Nanobody variants against heat shock factor-binding protein 1

Target, heat shock factor-binding protein 1 from Osteoglossocephalai: MAGSKSKAANDLTAVMETAMQTLQSKFQNLSDQIIAKLDEMGTRIDDLENNVADLMTQAGMEDKNKTKQVYLILVFALKLGRVHDQVLS

Starting nanobody, numbered sequentially along the chain: EVQLVESGGGLVQAGGSLRLSCAASGSNLSSSRNRWYRQAPGKQRELVASISSRGITIYVDSVKGRFTISRDNAENTLYLQMNSLKPEDTAVYYCWDYVYGNPPREYWGQGTQVTVSS

All structures and all effects of the edits were computed predictions, not measurements.

1. N28->D ranked about the same as the starting design, which remained the template. This CDR1 position had no steady contact with the target as either asparagine or aspartate, so the added negative charge probably had little to act on. Elsewhere, binder D61 came to rest against target I35.

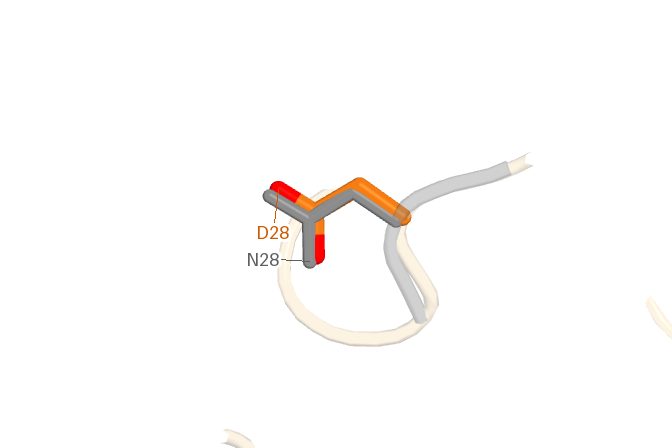
N28->D, with the old binder laid onto the new pose and no target residue near enough to draw; close-ups show old side chains in gray, new ones in orange and target residues in blue. Dashes in these pictures mark polar contacts in a single prediction; the discussion ignores those that don't recur across predictions.

2. Y98->R came out ahead in the prediction and became the template. In CDR3, the tyrosine had lain against target T43 and D47 and hydrogen-bonded to D47. Arginine kept the packing on T43, hydrogen-bonded to its backbone and formed a salt bridge with D47. A positive partner for this carboxylate was the likely benefit. Binder Y100 also shifted from target D46 toward N51 and D54, and binder R35 lost its hydrogen bond to T43.

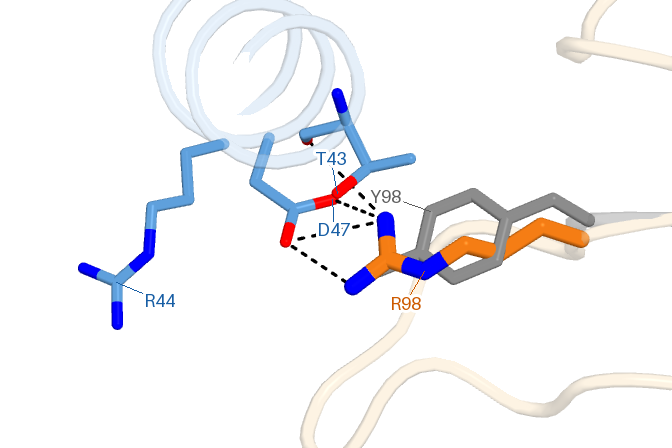
Y98->R, with target T43, R44 and D47.

3. N28->D + Y59->H + P104->H was predicted to be tolerated, without gain, and was not kept. Binder position 28 stayed clear of the target, and position 59 in CDR2 only grazed target I35 with either side chain. In CDR3, H104 packed against target D47, which proline had hardly reached, and hydrogen-bonded to N51. Binder Y100 meanwhile lost its hold on target N51 and D54, so the new contacts may simply have replaced old ones.

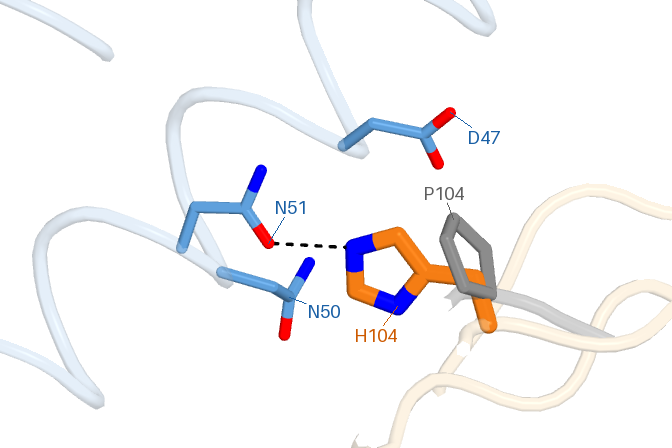
P104->H, with target D47, N50 and N51 and the old binder laid onto the new pose.

4. R35->K + S50->N + I58->L + Y100->N ranked far lower, and the template stayed. The variant had no reliable pose from which to read new contacts. In the template, binder R35 (CDR1) and S50 (CDR2) both bonded to target D39, I58 made only glancing contact, and Y100 covered target D47, N50 and N51. Disturbing the partners of D39 while removing a broad ring could explain the drop, but no edit could be singled out.

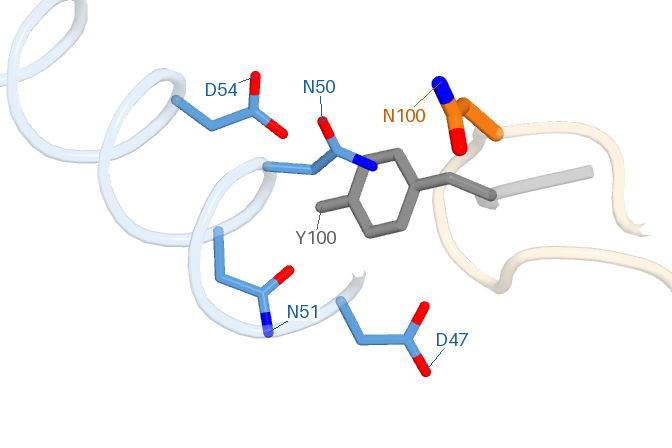
Y100->N, with target D47, N50, N51 and D54.

5. P104->H alone left the ranking essentially unchanged and was not kept. As in variant 3, the histidine leaned on target D47 and hydrogen-bonded to N51, while binder Y100 let go of N51 and D54 and returned to D46. Binder R35 regained its bond to target T43. The two CDR3 rings seemed to trade access to N51 with no net benefit.

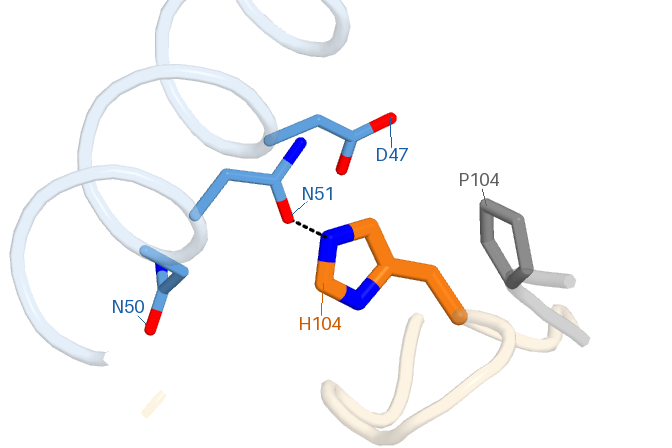
P104->H, with target D47, N50 and N51.

6. R35->K + Y100->F + P104->H was predicted to be advantageous, and all three edits entered the template. K35 kept the salt bridge to target D39 and hydrogen-bonded to T43 in place of the D39 backbone. F100, lacking the hydroxyl, gave up the bonds to target N51 and D54 and lay across D46, D47 and N50. H104 packed on D47 and N50 and bonded to N51. Binder L47 also reached target D39, and binder R33 and I56 reached D85 near the target's C-terminus. Since H104 alone had been neutral, the gain presumably needed K35, F100 or the combination.

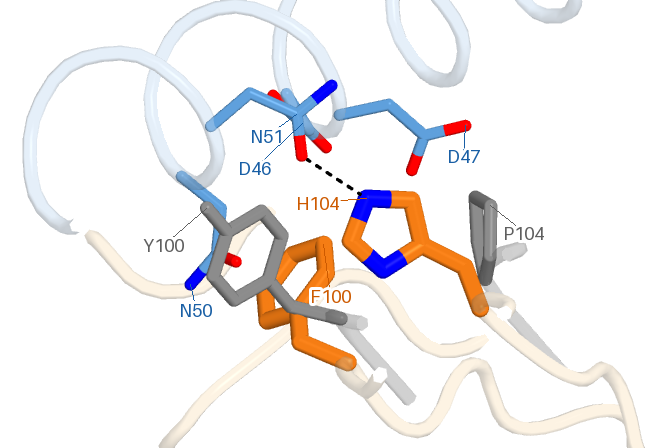
Y100->F + P104->H, with target D46, D47, N50 and N51 and the old binder laid onto the new pose.

7. K35->R + F100->H + H104->A came out behind, leaving the template as it was. R35 still paired with target D39 but lacked lysine's bond to T43. H100 hydrogen-bonded to target N50 and D54 but no longer covered D46 and D47, and A104 was too short to do more than brush D47. Reduced CDR3 packing was a plausible cause, although the edits were not separated.

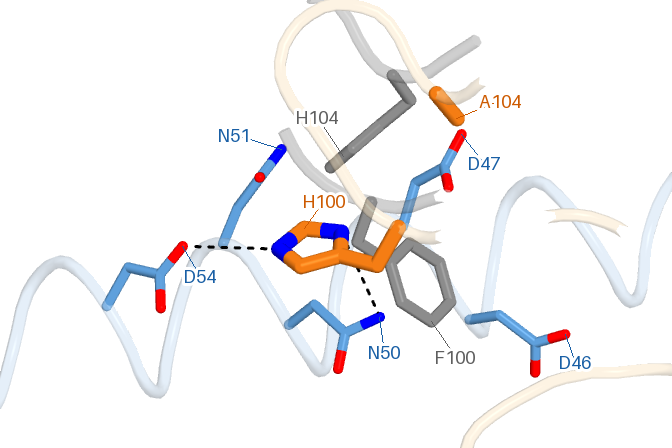
F100->H + H104->A, with target D46, D47, N50, N51 and D54.

8. S52->T + R98->Y + F100->N was predicted to be severely damaging and was dropped. No dependable binding arrangement emerged. Binder S52 in CDR2 had only skimmed target D85, whereas R98 had supplied the salt bridge to D47 and F100 the packing around it. The CDR3 edits were the stronger suspects, particularly as one reversed the gain of variant 2.

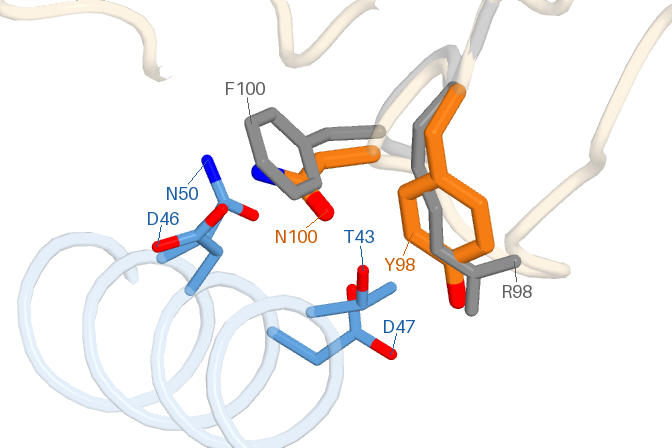
R98->Y + F100->N, with target T43, D46, D47 and N50 and the variant laid onto the earlier design's pose.

9. R98->S ranked far below the template and was not carried forward. Arginine had stretched along target T43 to pair with D47, which the short, neutral serine scarcely reached. Binder H104 also lost its hydrogen bond to target N51, and new packing of binder R33 on T43 did not make up the difference. This single edit showed how much position 98 mattered, probably through both reach and charge.

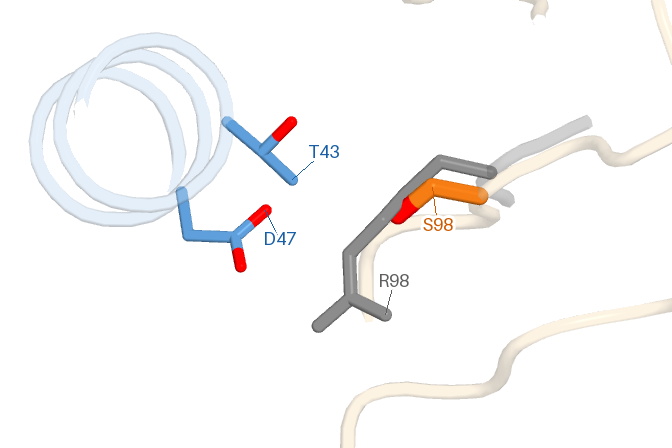
R98->S, with target T43 and D47.

10. S50->A + T57->K + F100->G fell far behind in the prediction, and the template was retained. Alanine had no hydroxyl to continue the hydrogen bond from binder position 50 to target D39. Glycine left position 100 without steady contact, removing the packing on target D46, D47 and N50, and binder W96 also came off T43. Position 57 in CDR2 only brushed the target's C-terminus before and after, so the other two edits seemed the likelier causes.

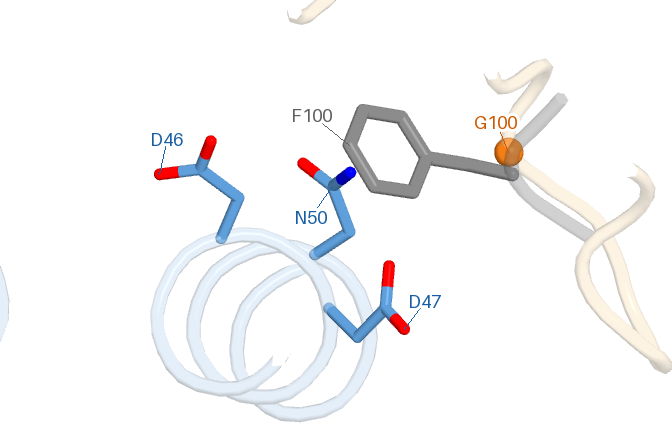
F100->G, with target D46, D47 and N50.

11. R33->I + R54->N + I58->V + F100->Y ranked much lower and was set aside. The prediction could not place this binder with confidence. In CDR1, R33 had formed salt bridges with target D39, D46 and D85 and packed on G42, and isoleucine could offer those acids no charge. In CDR2, R54 had sat against the like-charged target R82, and I58 against L88. Losing R33 was a reasonable explanation, but the other edits, including the hydroxyl restored at position 100, could have contributed.

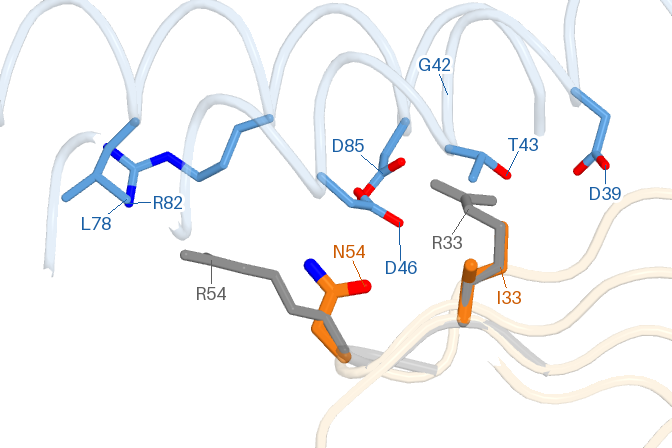
R33->I + R54->N, with target D39, G42, T43, D46, L78, R82 and D85 and the variant laid onto the earlier design's pose.

12. R33->A + K35->R + I58->Y + R98->K was predicted to be highly damaging, so the template stood. Again the pose was too uncertain to interpret. Alanine removed the charge that had faced target D39 and D46, and tyrosine added bulk where binder I58 had met target L88. The exchanges at binder positions 35 and 98 conserved charge but altered reach and hydrogen-bonding geometry. Whether lysine could serve at position 98 remained unresolved.

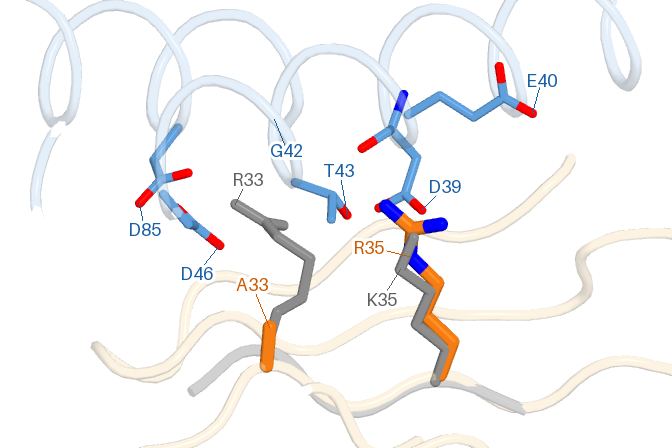
R33->A + K35->R, with target D39, E40, G42, T43, D46 and D85 and the variant laid onto the earlier design's pose.

13. S52->Q + R54->Y + Y59->W came out far behind and was discarded. It yielded no credible pose, although these CDR2 positions had contributed little: binder S52 and Y59 had grazed target D85 and I35, and R54 had lain against R82. The old contacts did not explain so large a loss. Bulkier side chains may have crowded the loop or its approach to the target.

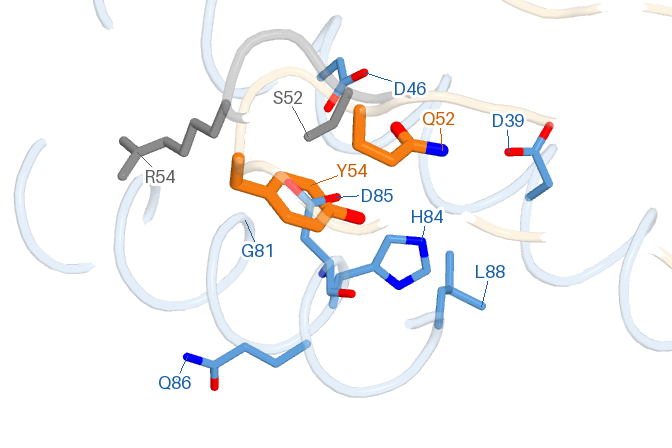
R54->Y + S52->Q, with target D39, D46, G81, H84, D85, Q86 and L88 and the variant laid onto the earlier design's pose.

14. F100->T ranked lower than the template and was not adopted. Threonine touched and hydrogen-bonded to target N50 but could not span D46 and D47 as the phenyl ring had. This isolated edit suggested that broad packing at binder position 100 was worth more than an added polar bond, in line with the histidine of variant 7.

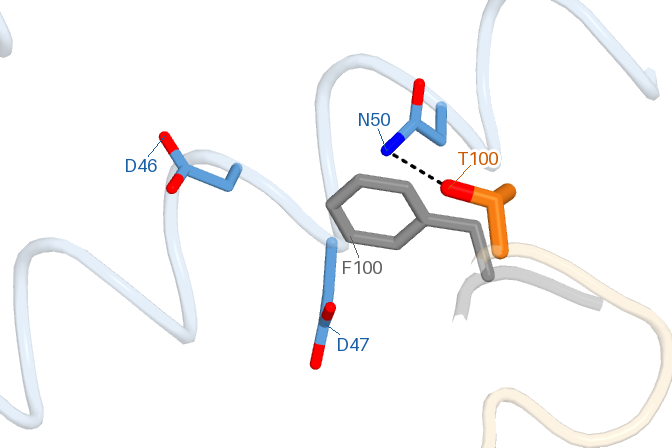
F100->T, with target D46, D47 and N50.

15. I56->Y made no appreciable difference to the ranking, and the template kept its isoleucine. That CDR2 side chain had rested on target D85 and S89, whereas tyrosine found no lasting contact. Binder I58 also lost target L88. Contacts with the target's C-terminal end therefore appeared dispensable.

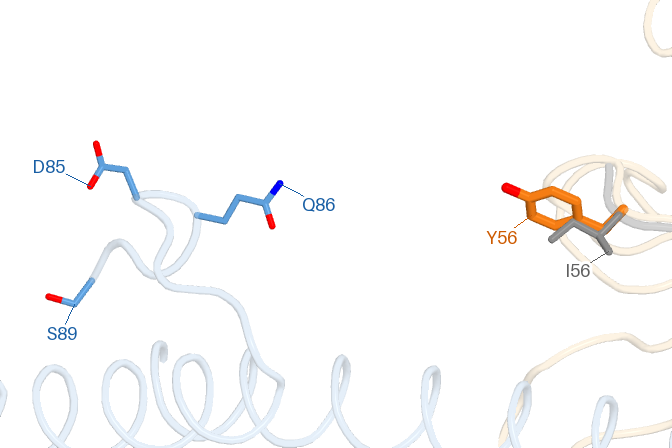
I56->Y, with target D85, Q86 and S89.

16. K35->R + I58->T + R98->Y + F100->H ranked far lower and was not taken forward. No trustworthy pose was obtained. The edits removed the positive partner of target D47, replaced the phenyl ring over D46, D47 and N50, changed the side chain paired with D39, and shortened the one that had met L88. Variants 2 and 9 made the loss of binder R98 a likely contributor, though its share could not be separated.

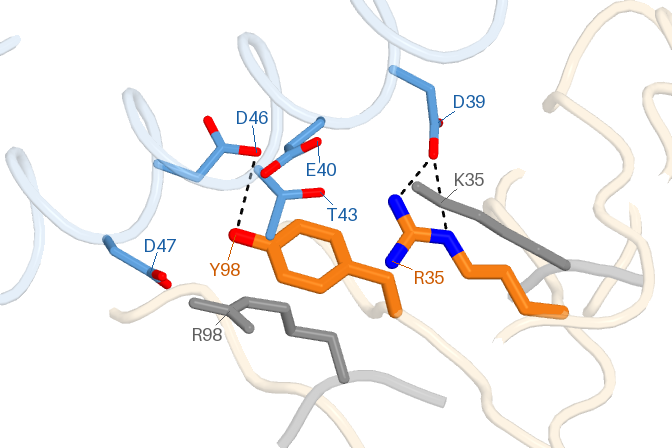
K35->R + R98->Y, with target D39, E40, T43, D46 and D47.

17. S52->T + R54->K + I56->L + Y59->H came out ahead, and this variant became the template. All four edits lay in CDR2, and none made a new steady contact. Binder T52, K54 and L56 stood clear of the target, ending both the like-charge approach of R54 to target R82 and the packing of I56 on D85 and S89. H59 still only grazed target I35. Binder V60 gained packing on I35, while K35 lost its packing on D39 but kept the salt bridge. Relief of repulsion may have helped, but the contacts gave no clear explanation and no edit could be credited alone.

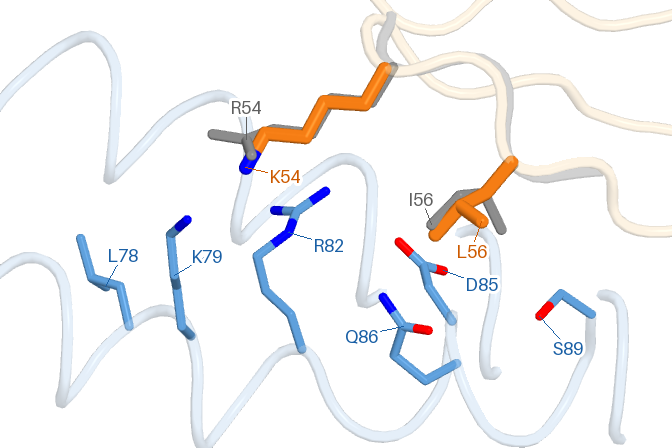
R54->K + I56->L, with target L78, K79, R82, D85, Q86 and S89.

18. R33->S + L56->F + I58->A + F100->Y was predicted to be strongly damaging, and the template was unchanged. The binder had no convincing placement. Its L56 and I58 had made little or no contact, whereas R33 had bridged target D39 and D46, and F100 had covered D46, D47 and N50. Tyrosine at position 100 had supported a pose in earlier templates, which pointed more toward the loss of R33, although that was never tested alone.

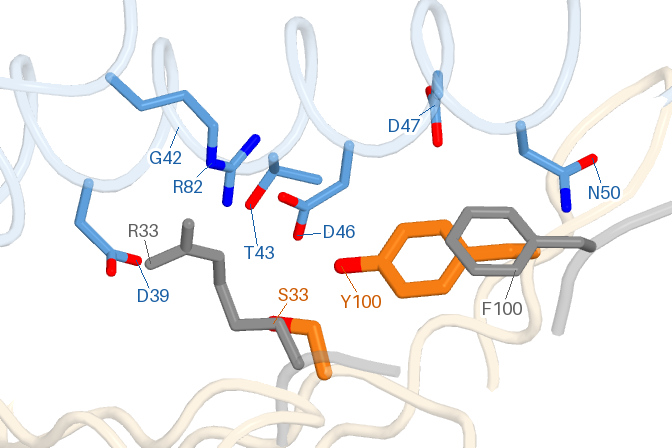
F100->Y + R33->S, with target D39, G42, T43, D46, D47, N50 and R82 and the variant laid onto the earlier design's pose.

The best design overall was variant 17, which ranked far higher than the start and had a confidently predicted interface. It carried R35->K + S52->T + R54->K + I56->L + Y59->H + Y98->R + Y100->F + P104->H.

Final nanobody: EVQLVESGGGLVQAGGSLRLSCAASGSNLSSSRNKWYRQAPGKQRELVASITSKGLTIHVDSVKGRFTISRDNAENTLYLQMNSLKPEDTAVYYCWDRVFGNPHREYWGQGTQVTVSS

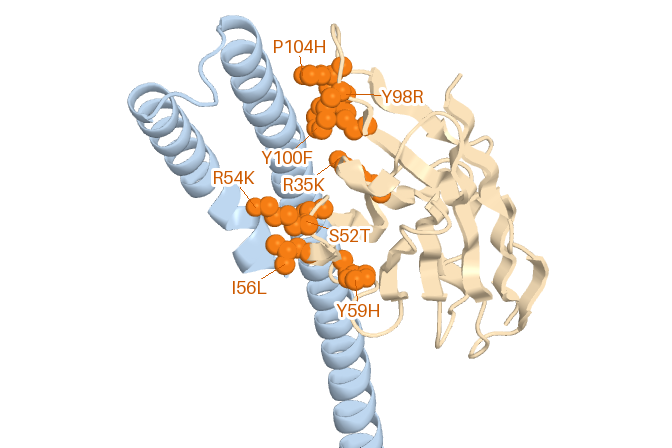
The final complex, with the target in pale blue, the binder in pale orange and the side chains that differ from the start as orange spheres.

The predictions favored a binder that met the acidic, helical surface of the target between Q28 and N51 with long, positively charged side chains. Binder R98 paired with target D47 and had the most direct support from single edits. Binder R33 bridged target D39 and D46, and every variant lacking it ranked far lower, though always alongside other edits. Position 35 was lysine or arginine throughout, with lysine in the best design, and it shared target D39 with the small hydroxyl side chain of binder S50.

Beside these charges, the predictions favored a broad nonpolar ring at binder position 100, with phenylalanine covering target D46, D47 and N50. Binder H104 added a hydrogen bond to target N51 but brought no gain alone. Binder W96 on target T43, and framework residues L47, V60, D61 and S62 along target Q28 to D39, completed the interface and were never varied.

The changes to avoid, on these predictions, were short or neutral side chains at binder positions 33 and 98, small or more polar replacements for F100 and, less certainly, replacing S50 or enlarging several CDR2 residues at once. Contacts with the target's C-terminal end did not appear worth preserving.